Optimizing a VHH nanobody against a MoxR-like ATPase, one candidate at a time

The target is a MoxR-like ATPase from Gammaproteobacteria, and the sequence used here may be only one domain of it. The binder is a nanobody of 121 residues. No affinity was measured for any of these designs: structures and rankings alike are computed predictions.

Target sequence: MLTQQQVFSARQEVLNVHMAEAIENYLVRLVMATRHPANYDAKLAQWLTMGVSPRATIALDRCTRARAWLQGRDFVTPDDVQVMAFSVLRHRLLLSYQAQAEGVHPNQIISHLLSLVGSA

Starting nanobody: QVQLQESGGGLVQAGGSLRLSCTYSGQTSSISALGWFRQAPGKERETVATIRRLSGIAQYADAVKGRFTISRDNAKDTVYLEMNSLKPEDTAVYYCASMAYGSGNSGYDNWGQGTQVTVSS

Predicted starting complex, target first:
Amino acid sequence: MLTQQQVFSARQEVLNVHMAEAIENYLVRLVMATRHPANYDAKLAQWLTMGVSPRATIALDRCTRARAWLQGRDFVTPDDVQVMAFSVLRHRLLLSYQAQAEGVHPNQIISHLLSLVGSA
Amino acid sequence: QVQLQESGGGLVQAGGSLRLSCTYSGQTSSISALGWFRQAPGKERETVATIRRLSGIAQYADAVKGRFTISRDNAKDTVYLEMNSLKPEDTAVYYCASMAYGSGNSGYDNWGQGTQVTVSS
């Protein structure tokens, strides 16, 4: 069991995990693709009524640093972003009536999103 | 730059105990984590245990979990490895290493010279 002091110190350690500018830009591109899906893909635009808010970028930033920290690293990788995107975005997307009728799950939409938005 | 010096290695019988120490110096405020690693002859170096400098939260390799304990004393700039219930397969050179904030690809970039631990059957 972690003490309150250990949790506080760990939060500071997580914040100190390095995130390169390219990774920061990748987070923003993922979020913006959900908000303007027609600019990326007609299928993505068909599936989404509403993308995630810009606050999702903050959530991704924090979760990816935490994943890196848990993995024993002091830097975020594109893999951290791709893994955490499912947890962070899954419940923040508003699926269209058409996506629901087709039986498309949020994870399928996120997988498609990740295939469209390159980490580099 | 961080300098690390291990001590406490030696010969011990199976089932015995040993305590390793590692004193670090230099730019110690840059350290995000410390760790013990080991390399047996003909094998790749492997992680034994790591500890976060500020939080003191530790992680262990499965092979040593429950038998080894890593700890650090920030006032003494020292990290320790308590090794209990030692087995012949624990025989290796043990290295102390540190990871600096923003250290990049490998993480652990400052290494000690190593101390030999030999566990006889």

Residue numbers simply count along each chain, so they won't match antibody numbering schemes.

In the starting model, two of the nanobody's loops do most of the work. CDR2 lies over target helices. Its Arg52 packs against the target's Glu13 and Trp69, and its side chain hydrogen-bonds to the backbone of Trp69 and Arg73. Leu54 and Ser55 both sit at Glu13, Ile57 rests on Leu2 and Trp69, and the Gln59 side chain reaches the backbone of Leu70. CDR3 covers the neighboring target loop: Met99 lies against Arg73 and Asp74, the backbones of Gly102 and Ser103 hydrogen-bond to Asp74, and Tyr101 packs on Asn16. This design is the first baseline. Each candidate is compared with the baseline of its moment, and one that ranks higher replaces it.

1. The first candidate was R52L/S55Y/Y101F, two changes in CDR2 and one in CDR3. It ranked lower, so the baseline stayed. Arg52 had held Trp69 and the nearby backbone, Ser55 had nestled against Ser9 and Ala10 while hydrogen-bonding to Glu13, and Tyr101 had touched Asn16. None of the three replacements could be placed reliably. Leucine can't make arginine's side-chain hydrogen bonds, which may have contributed, but the three effects can't be separated here.

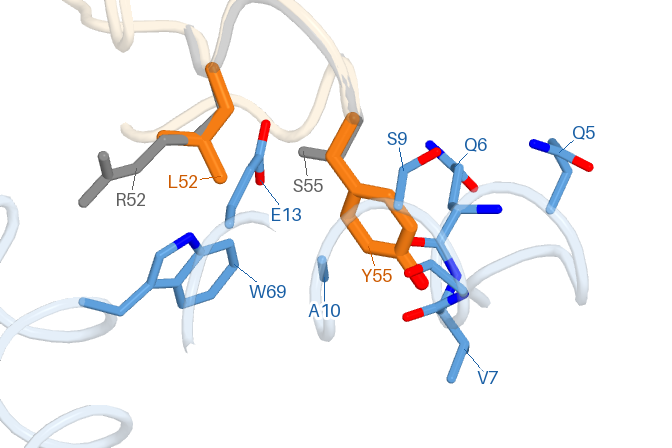
Close-up of R52L and S55Y laid onto the earlier design's pose, with the old side chains gray, the new ones orange and target residues including Glu13 and Trp69 blue. These views use one predicted model apiece and draw its polar contacts as dashes; the description keeps to bonds found in a majority of the models.

2. Next came I57Y in CDR2, and this candidate ranked lower. Ile57 had packed on the target's Leu2 and Trp69, a greasy patch. The model gave no dependable position for the tyrosine. One plausible reason is that the change puts a polar hydroxyl on a side chain facing a mostly hydrophobic surface.

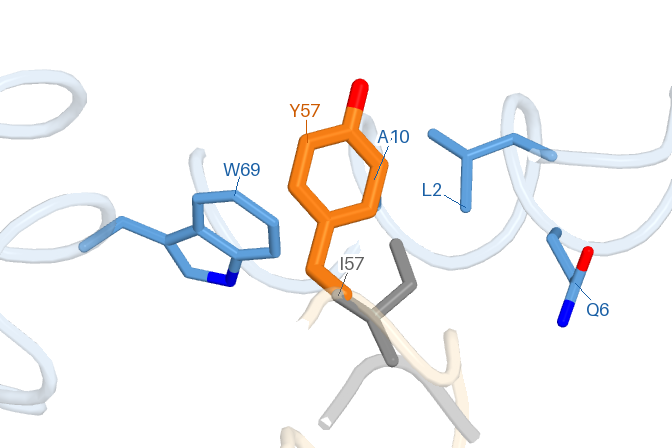
Close-up of I57Y with target residues Leu2, Gln6, Ala10 and Trp69.

3. S55L, also in CDR2, ranked lower as well. Ser55 is small, fits against the target's Ser9 and Ala10, and hydrogen-bonds to Glu13 through both its backbone and its side chain. The leucine had no trustworthy placement. It is bulkier and has no hydroxyl, so the side-chain bond to Glu13 could not be kept, which probably hurt.

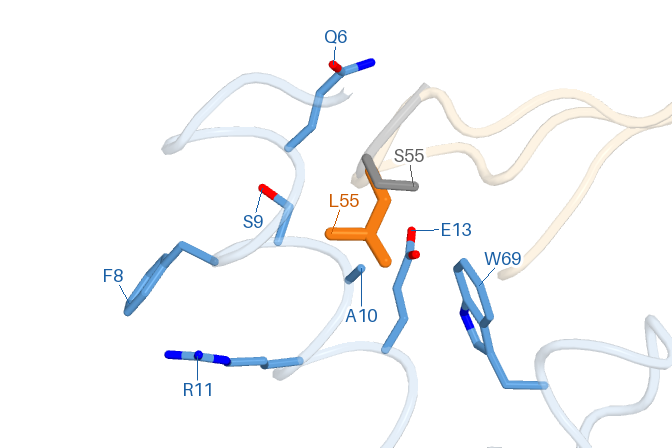
Close-up of S55L laid onto the earlier design's pose, with target residues including Ser9, Ala10 and Glu13.

4. L54D, next door in CDR2, ranked lower too. Leu54 had packed on the target's Glu13 and hydrogen-bonded to it through its backbone. The aspartate's position was not predicted with confidence. Putting a negative charge beside a negatively charged glutamate is the likely problem.

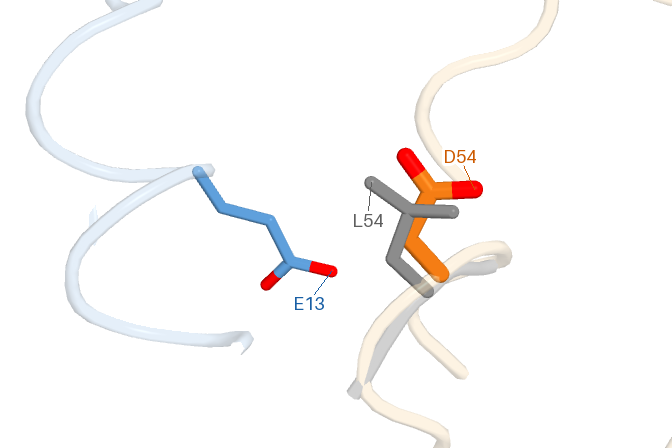
Close-up of L54D with target residue Glu13.

5. L54Q/M99R paired a CDR2 change with one in CDR3, and the candidate ranked higher, becoming the new baseline. Gln54 kept both of Leu54's contacts with Glu13, this time with a neutral polar side chain. Met99 had only packed on Arg73 and Asp74, whereas Arg99 formed a salt bridge with Asp74 and a side-chain hydrogen bond to the backbone of Gly72. Ser32 in CDR1 also gained a hydrogen bond to Asp74, while Gly102 lost its own. The new contacts sit mostly at position 99, which suggests the arginine helped, though the pair was only tried together.

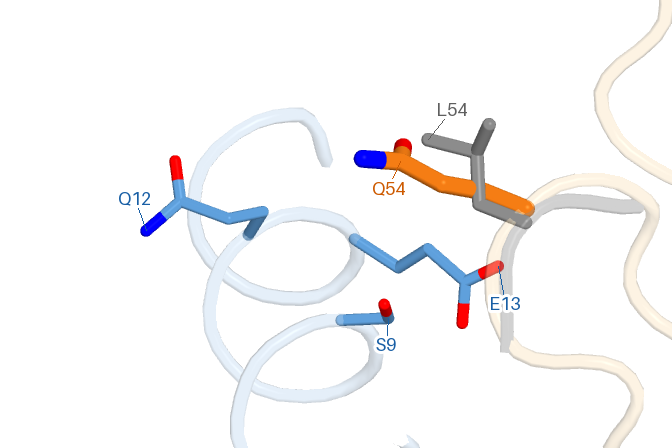
Close-up of L54Q with target residues Ser9, Gln12 and Glu13.

6. G56R/Y101N/S106L, with one change in CDR2 and two in CDR3, ranked far lower, and the baseline held. Gly56 had made only glancing contact with the target's Gln6, Tyr101 had packed on Asn16, and Ser106 on Phe75. All three new side chains were left without a settled position. Asparagine is smaller than tyrosine and offers less surface to Asn16, but nothing here says which change cost the most.

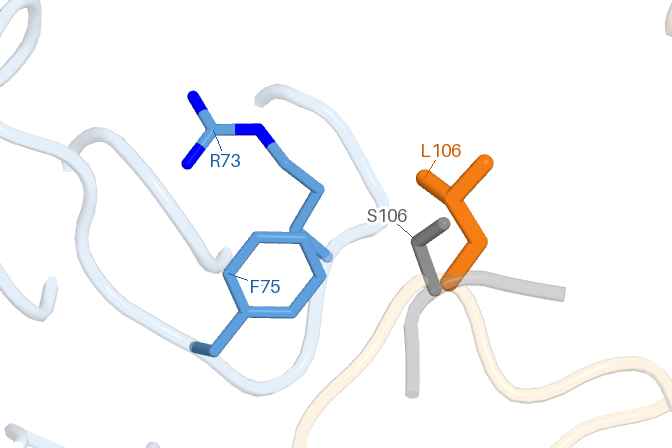
Close-up of S106L with target residues Arg73 and Phe75.

7. R52L was then tried by itself, and it ranked lower. In this baseline Arg52 also formed a salt bridge with the target's Asp74, on top of its packing on Glu13 and Trp69 and its bonds to the backbone of Trp69 and Arg73. The leucine could not be placed with any certainty. An uncharged, nonpolar side chain can replace neither the salt bridge nor the hydrogen bonds, a likely reason for the drop.

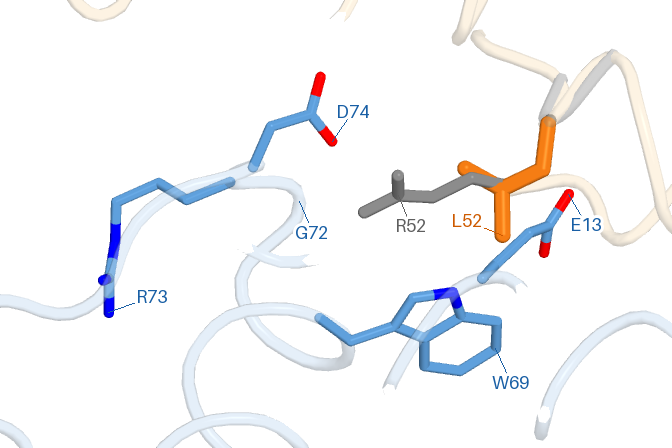
Close-up of R52L laid onto the earlier design's pose, with target residues including Glu13, Trp69 and Asp74.

8. I57F returned to the CDR2 position where tyrosine had been tried, and this candidate ranked higher, so it became the baseline. Ile57 had touched the target's Leu2, Gln6 and Trp69; Phe57 packed on Trp69 alone. The list of contacts got shorter, so contact number doesn't explain the gain. A fully nonpolar aromatic ring against tryptophan may simply be a better match, and it lacks the hydroxyl that tyrosine carried.

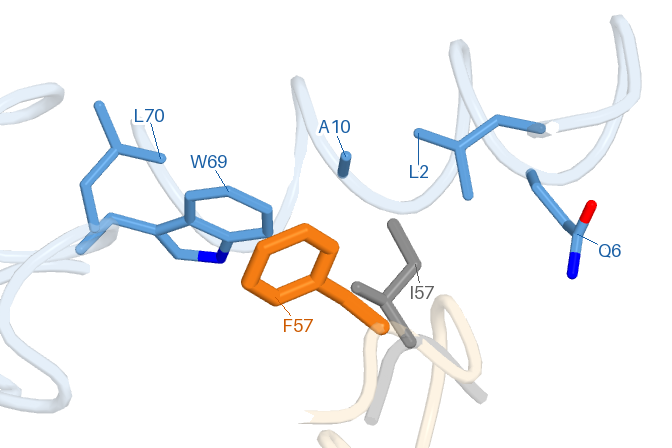
Close-up of I57F with target residues including Leu2, Gln6 and Trp69.

9. S103G/N105T, both in CDR3, ranked about level with the baseline, which was kept. Ser103 had no lasting contact with the target by this stage, and neither did Gly103. Asn105 only grazed Phe75, and Thr105 did the same. With so little touching the target before or after, a flat result is unsurprising.

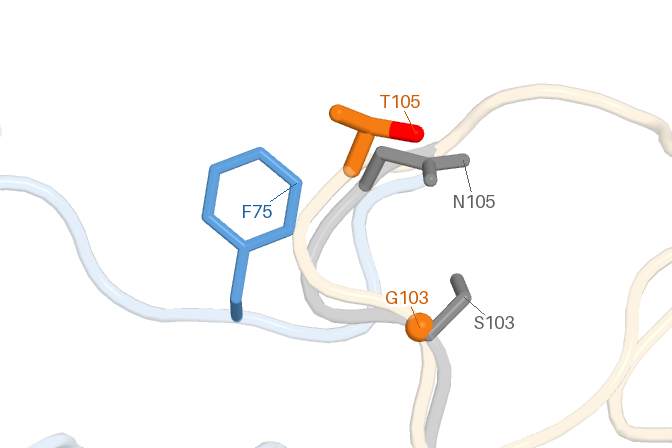
Close-up of N105T and S103G with target residue Phe75.

10. R52Q/F57I changed two CDR2 positions, the second back to its original isoleucine, and ranked far lower. Neither new side chain had a reliable pose. Glutamine is polar but uncharged, so it can't form Arg52's salt bridge with Asp74. Undoing F57 was already known to cost something, but the size of this fall suggests that losing Arg52 mattered too.

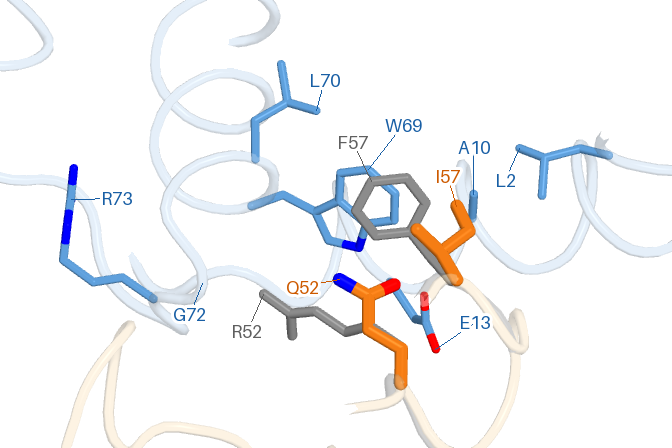
Close-up of R52Q and F57I laid onto the earlier design's pose, with target residues including Leu2, Glu13 and Trp69.

11. S55D/R99N, one change in CDR2 and one in CDR3, ranked far lower. Ser55 had its hydrogen bonds to Glu13, and Arg99 its salt bridge with Asp74. Neither replacement was confidently positioned. The pair would set an acid near Glu13 and remove a positive charge near Asp74, both unfavorable on charge grounds, but their shares can't be told apart.

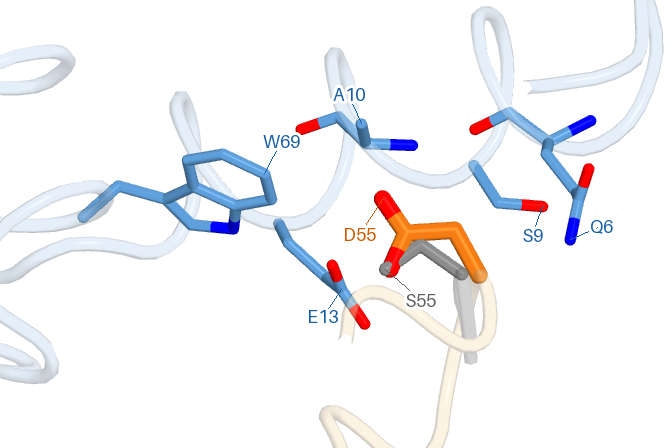
Close-up of S55D laid onto the earlier design's pose, with target residues including Ser9, Ala10 and Glu13.

12. N105P, a single change in CDR3, ranked lower. Asn105 had only grazed the target's Phe75, while Pro105 packed on it properly. The contacts therefore don't explain the drop.

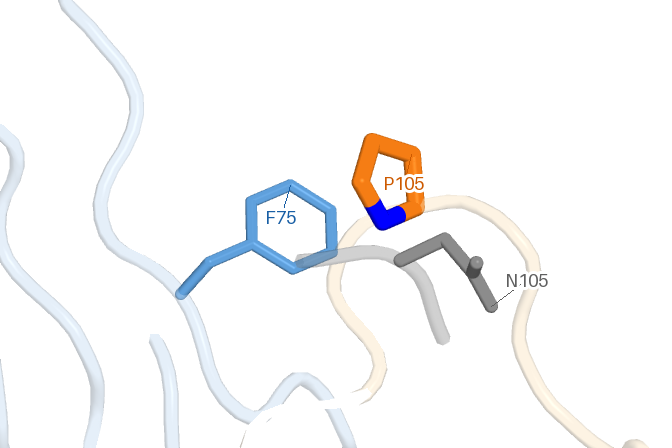
Close-up of N105P with target residue Phe75.

13. R99T, alone in CDR3, ranked far lower. Arg99 had joined Asp74 by a salt bridge and the backbone of Gly72 by a hydrogen bond. The threonine had no well-defined placement. It is short and uncharged, so the salt bridge is impossible, and that is the probable cause.

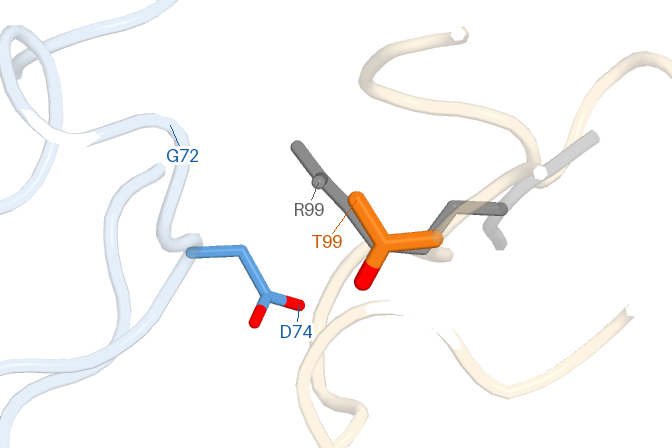
Close-up of R99T with target residues Gly72 and Asp74.

14. S55A/Y101K/S106N, one change in CDR2 and two in CDR3, ranked far lower. Ser55 had bonded to Glu13, Tyr101 had packed on Asn16, and Ser106 on Arg73. The model was unsure where any of the replacements belonged. Alanine is small like serine but has no hydroxyl to offer Glu13, which may be part of the story; the other two changes blur it.

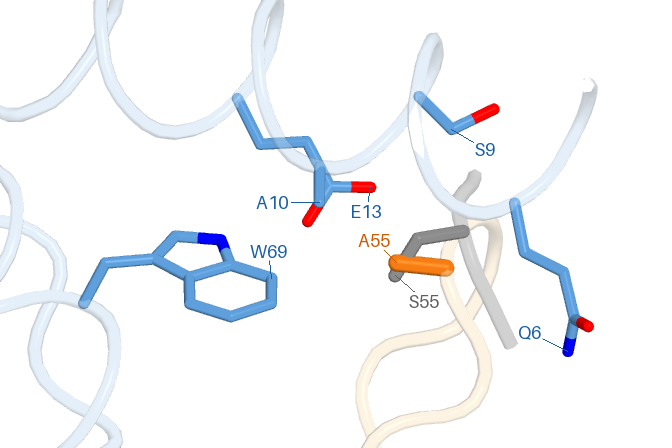
Close-up of S55A with target residues including Ser9, Ala10 and Glu13.

15. S103D/G104Y/N105P rebuilt three neighboring CDR3 positions, and the candidate ranked higher, giving a new baseline. Asp103 still had no lasting contact. Gly104 had only skimmed Phe75, whereas Tyr104 packed on the target's His18, Asp74 and Phe75, and Pro105 packed on Phe75. Gln54 also gained packing on Ser9, and Tyr101 on Asp74. Proline alone had ranked lower, so the large aromatic at 104 is a reasonable explanation, though it was never tested without its partners.

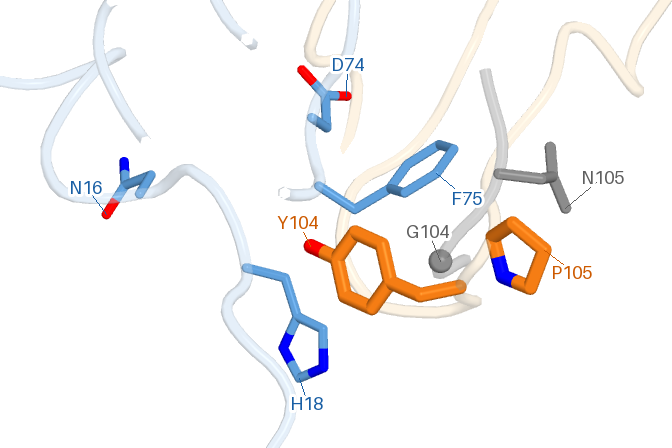
Close-up of G104Y and N105P with target residues Asn16, His18, Asp74 and Phe75.

16. S32Q, in CDR1, ranked far lower. Ser32 had hydrogen-bonded to the target's Asp74; Gln32 merely packed against it. Arg52 lost its salt bridge with Asp74, and Gln54 and Tyr101 lost their packing on Ser9 and Asp74. The longer side chain may have crowded this shared spot.

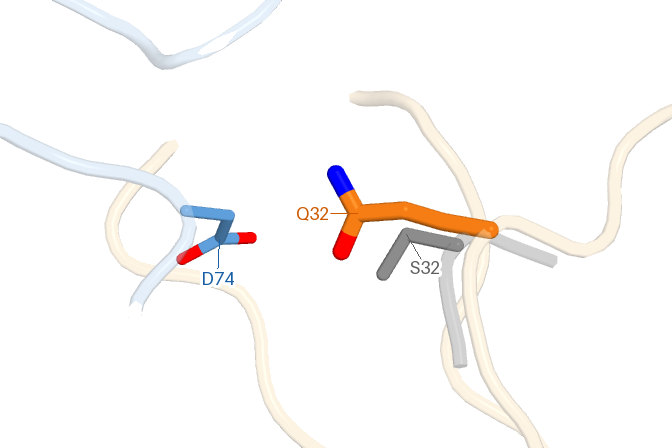
Close-up of S32Q with target residue Asp74.

17. S55L/Y104T/P105M, spread over CDR2 and CDR3, ranked far lower. Ser55 had its bonds to Glu13, Tyr104 its broad packing on His18, Asp74 and Phe75, and Pro105 its contact with Phe75. None of the new side chains was placed convincingly. S55L had already ranked lower alone in the starting design, and threonine is too small to cover what Tyr104 covered, so more than one loss may be at work.

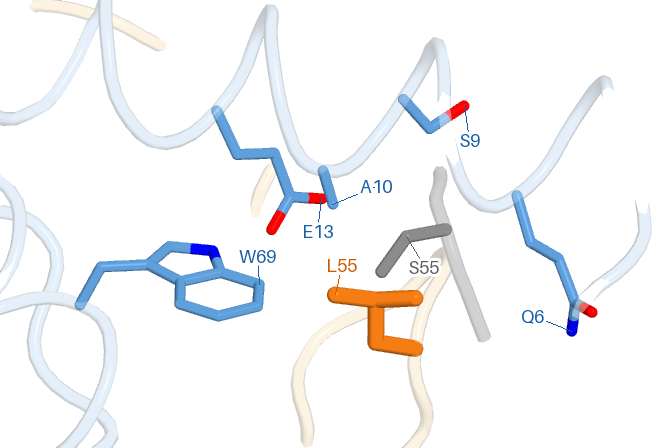
Close-up of S55L with target residues including Ser9, Ala10 and Glu13.

18. S32E/Y101L, in CDR1 and CDR3, ranked far lower. Glu32 swapped the hydrogen bond to Asp74 for one to Asn16 and brought its negative charge close to the target's Glu13. Leu101 kept the packing on Asn16 but not on Asp74. Arg99 gained packing on Asp74, while Arg52 lost its salt bridge there and Gln54 its packing on Ser9 and Glu13. Adding an acid to an already acidic site probably hurt, though Y101L may have contributed.

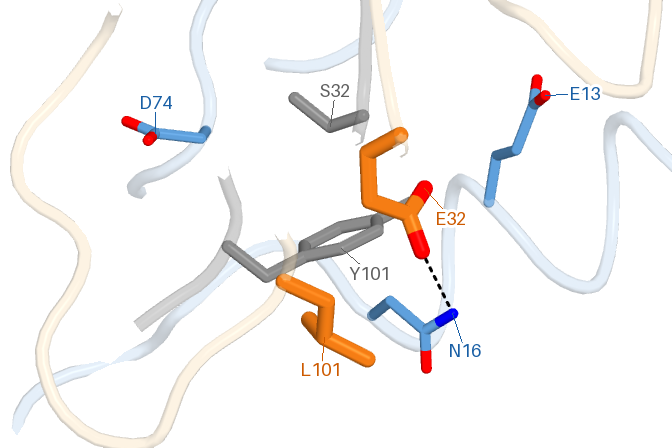
Close-up of Y101L and S32E with target residues Glu13, Asn16 and Asp74.

The best design overall was therefore the candidate from paragraph 15, which carries L54Q, M99R, I57F, S103D, G104Y and N105P relative to the start. It ranked far higher than the starting nanobody, with moderate confidence in its predicted interface.

Final nanobody: QVQLQESGGGLVQAGGSLRLSCTYSGQTSSISALGWFRQAPGKERETVATIRRQSGFAQYADAVKGRFTISRDNAKDTVYLEMNSLKPEDTAVYYCASRAYGDYPSGYDNWGQGTQVTVSS

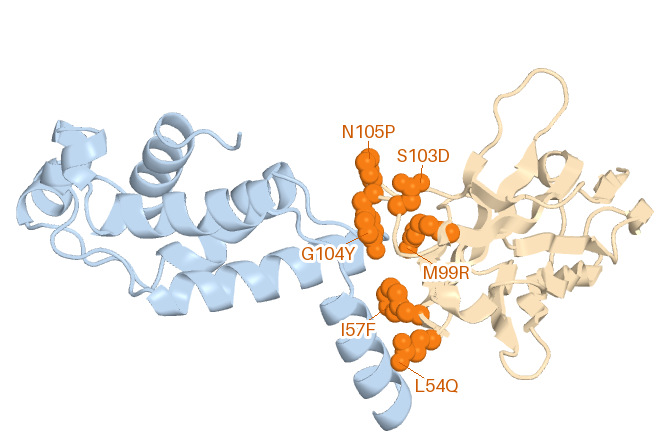
The whole final complex, with the target pale blue, the nanobody pale orange and the side chains that differ from the start shown as orange spheres.

What does this target want from a binder? The predictions favor positive charge facing Asp74. Arg52 and Arg99 both form salt bridges there, and every replacement tried at either position ranked lower, including R52L and R99T alone. Arg52 also reaches the backbone of Trp69 and Arg73.

Near Glu13 they favor small or neutral polar side chains and no acids. Ser55 should stay: leucine ranked lower by itself, and tyrosine, aspartate and alanine did so in combinations, which fits a need for both small size and a hydroxyl. At 54, glutamine was part of a gain and aspartate ranked lower.

Against Trp69, position 57 favors a nonpolar aromatic. Phenylalanine ranked above isoleucine, and tyrosine ranked below it, though in an earlier version of the design.

Around His18 and Phe75, a large aromatic at 104 looks useful, with the caveat that it arrived alongside two other changes. Proline at 105 ranked lower without them.

Ser32 is best left small, since glutamine ranked far lower there, as did glutamate alongside Y101L. Tyr101 is probably worth keeping, but each of its replacements was tried only in company, so that advice is weaker.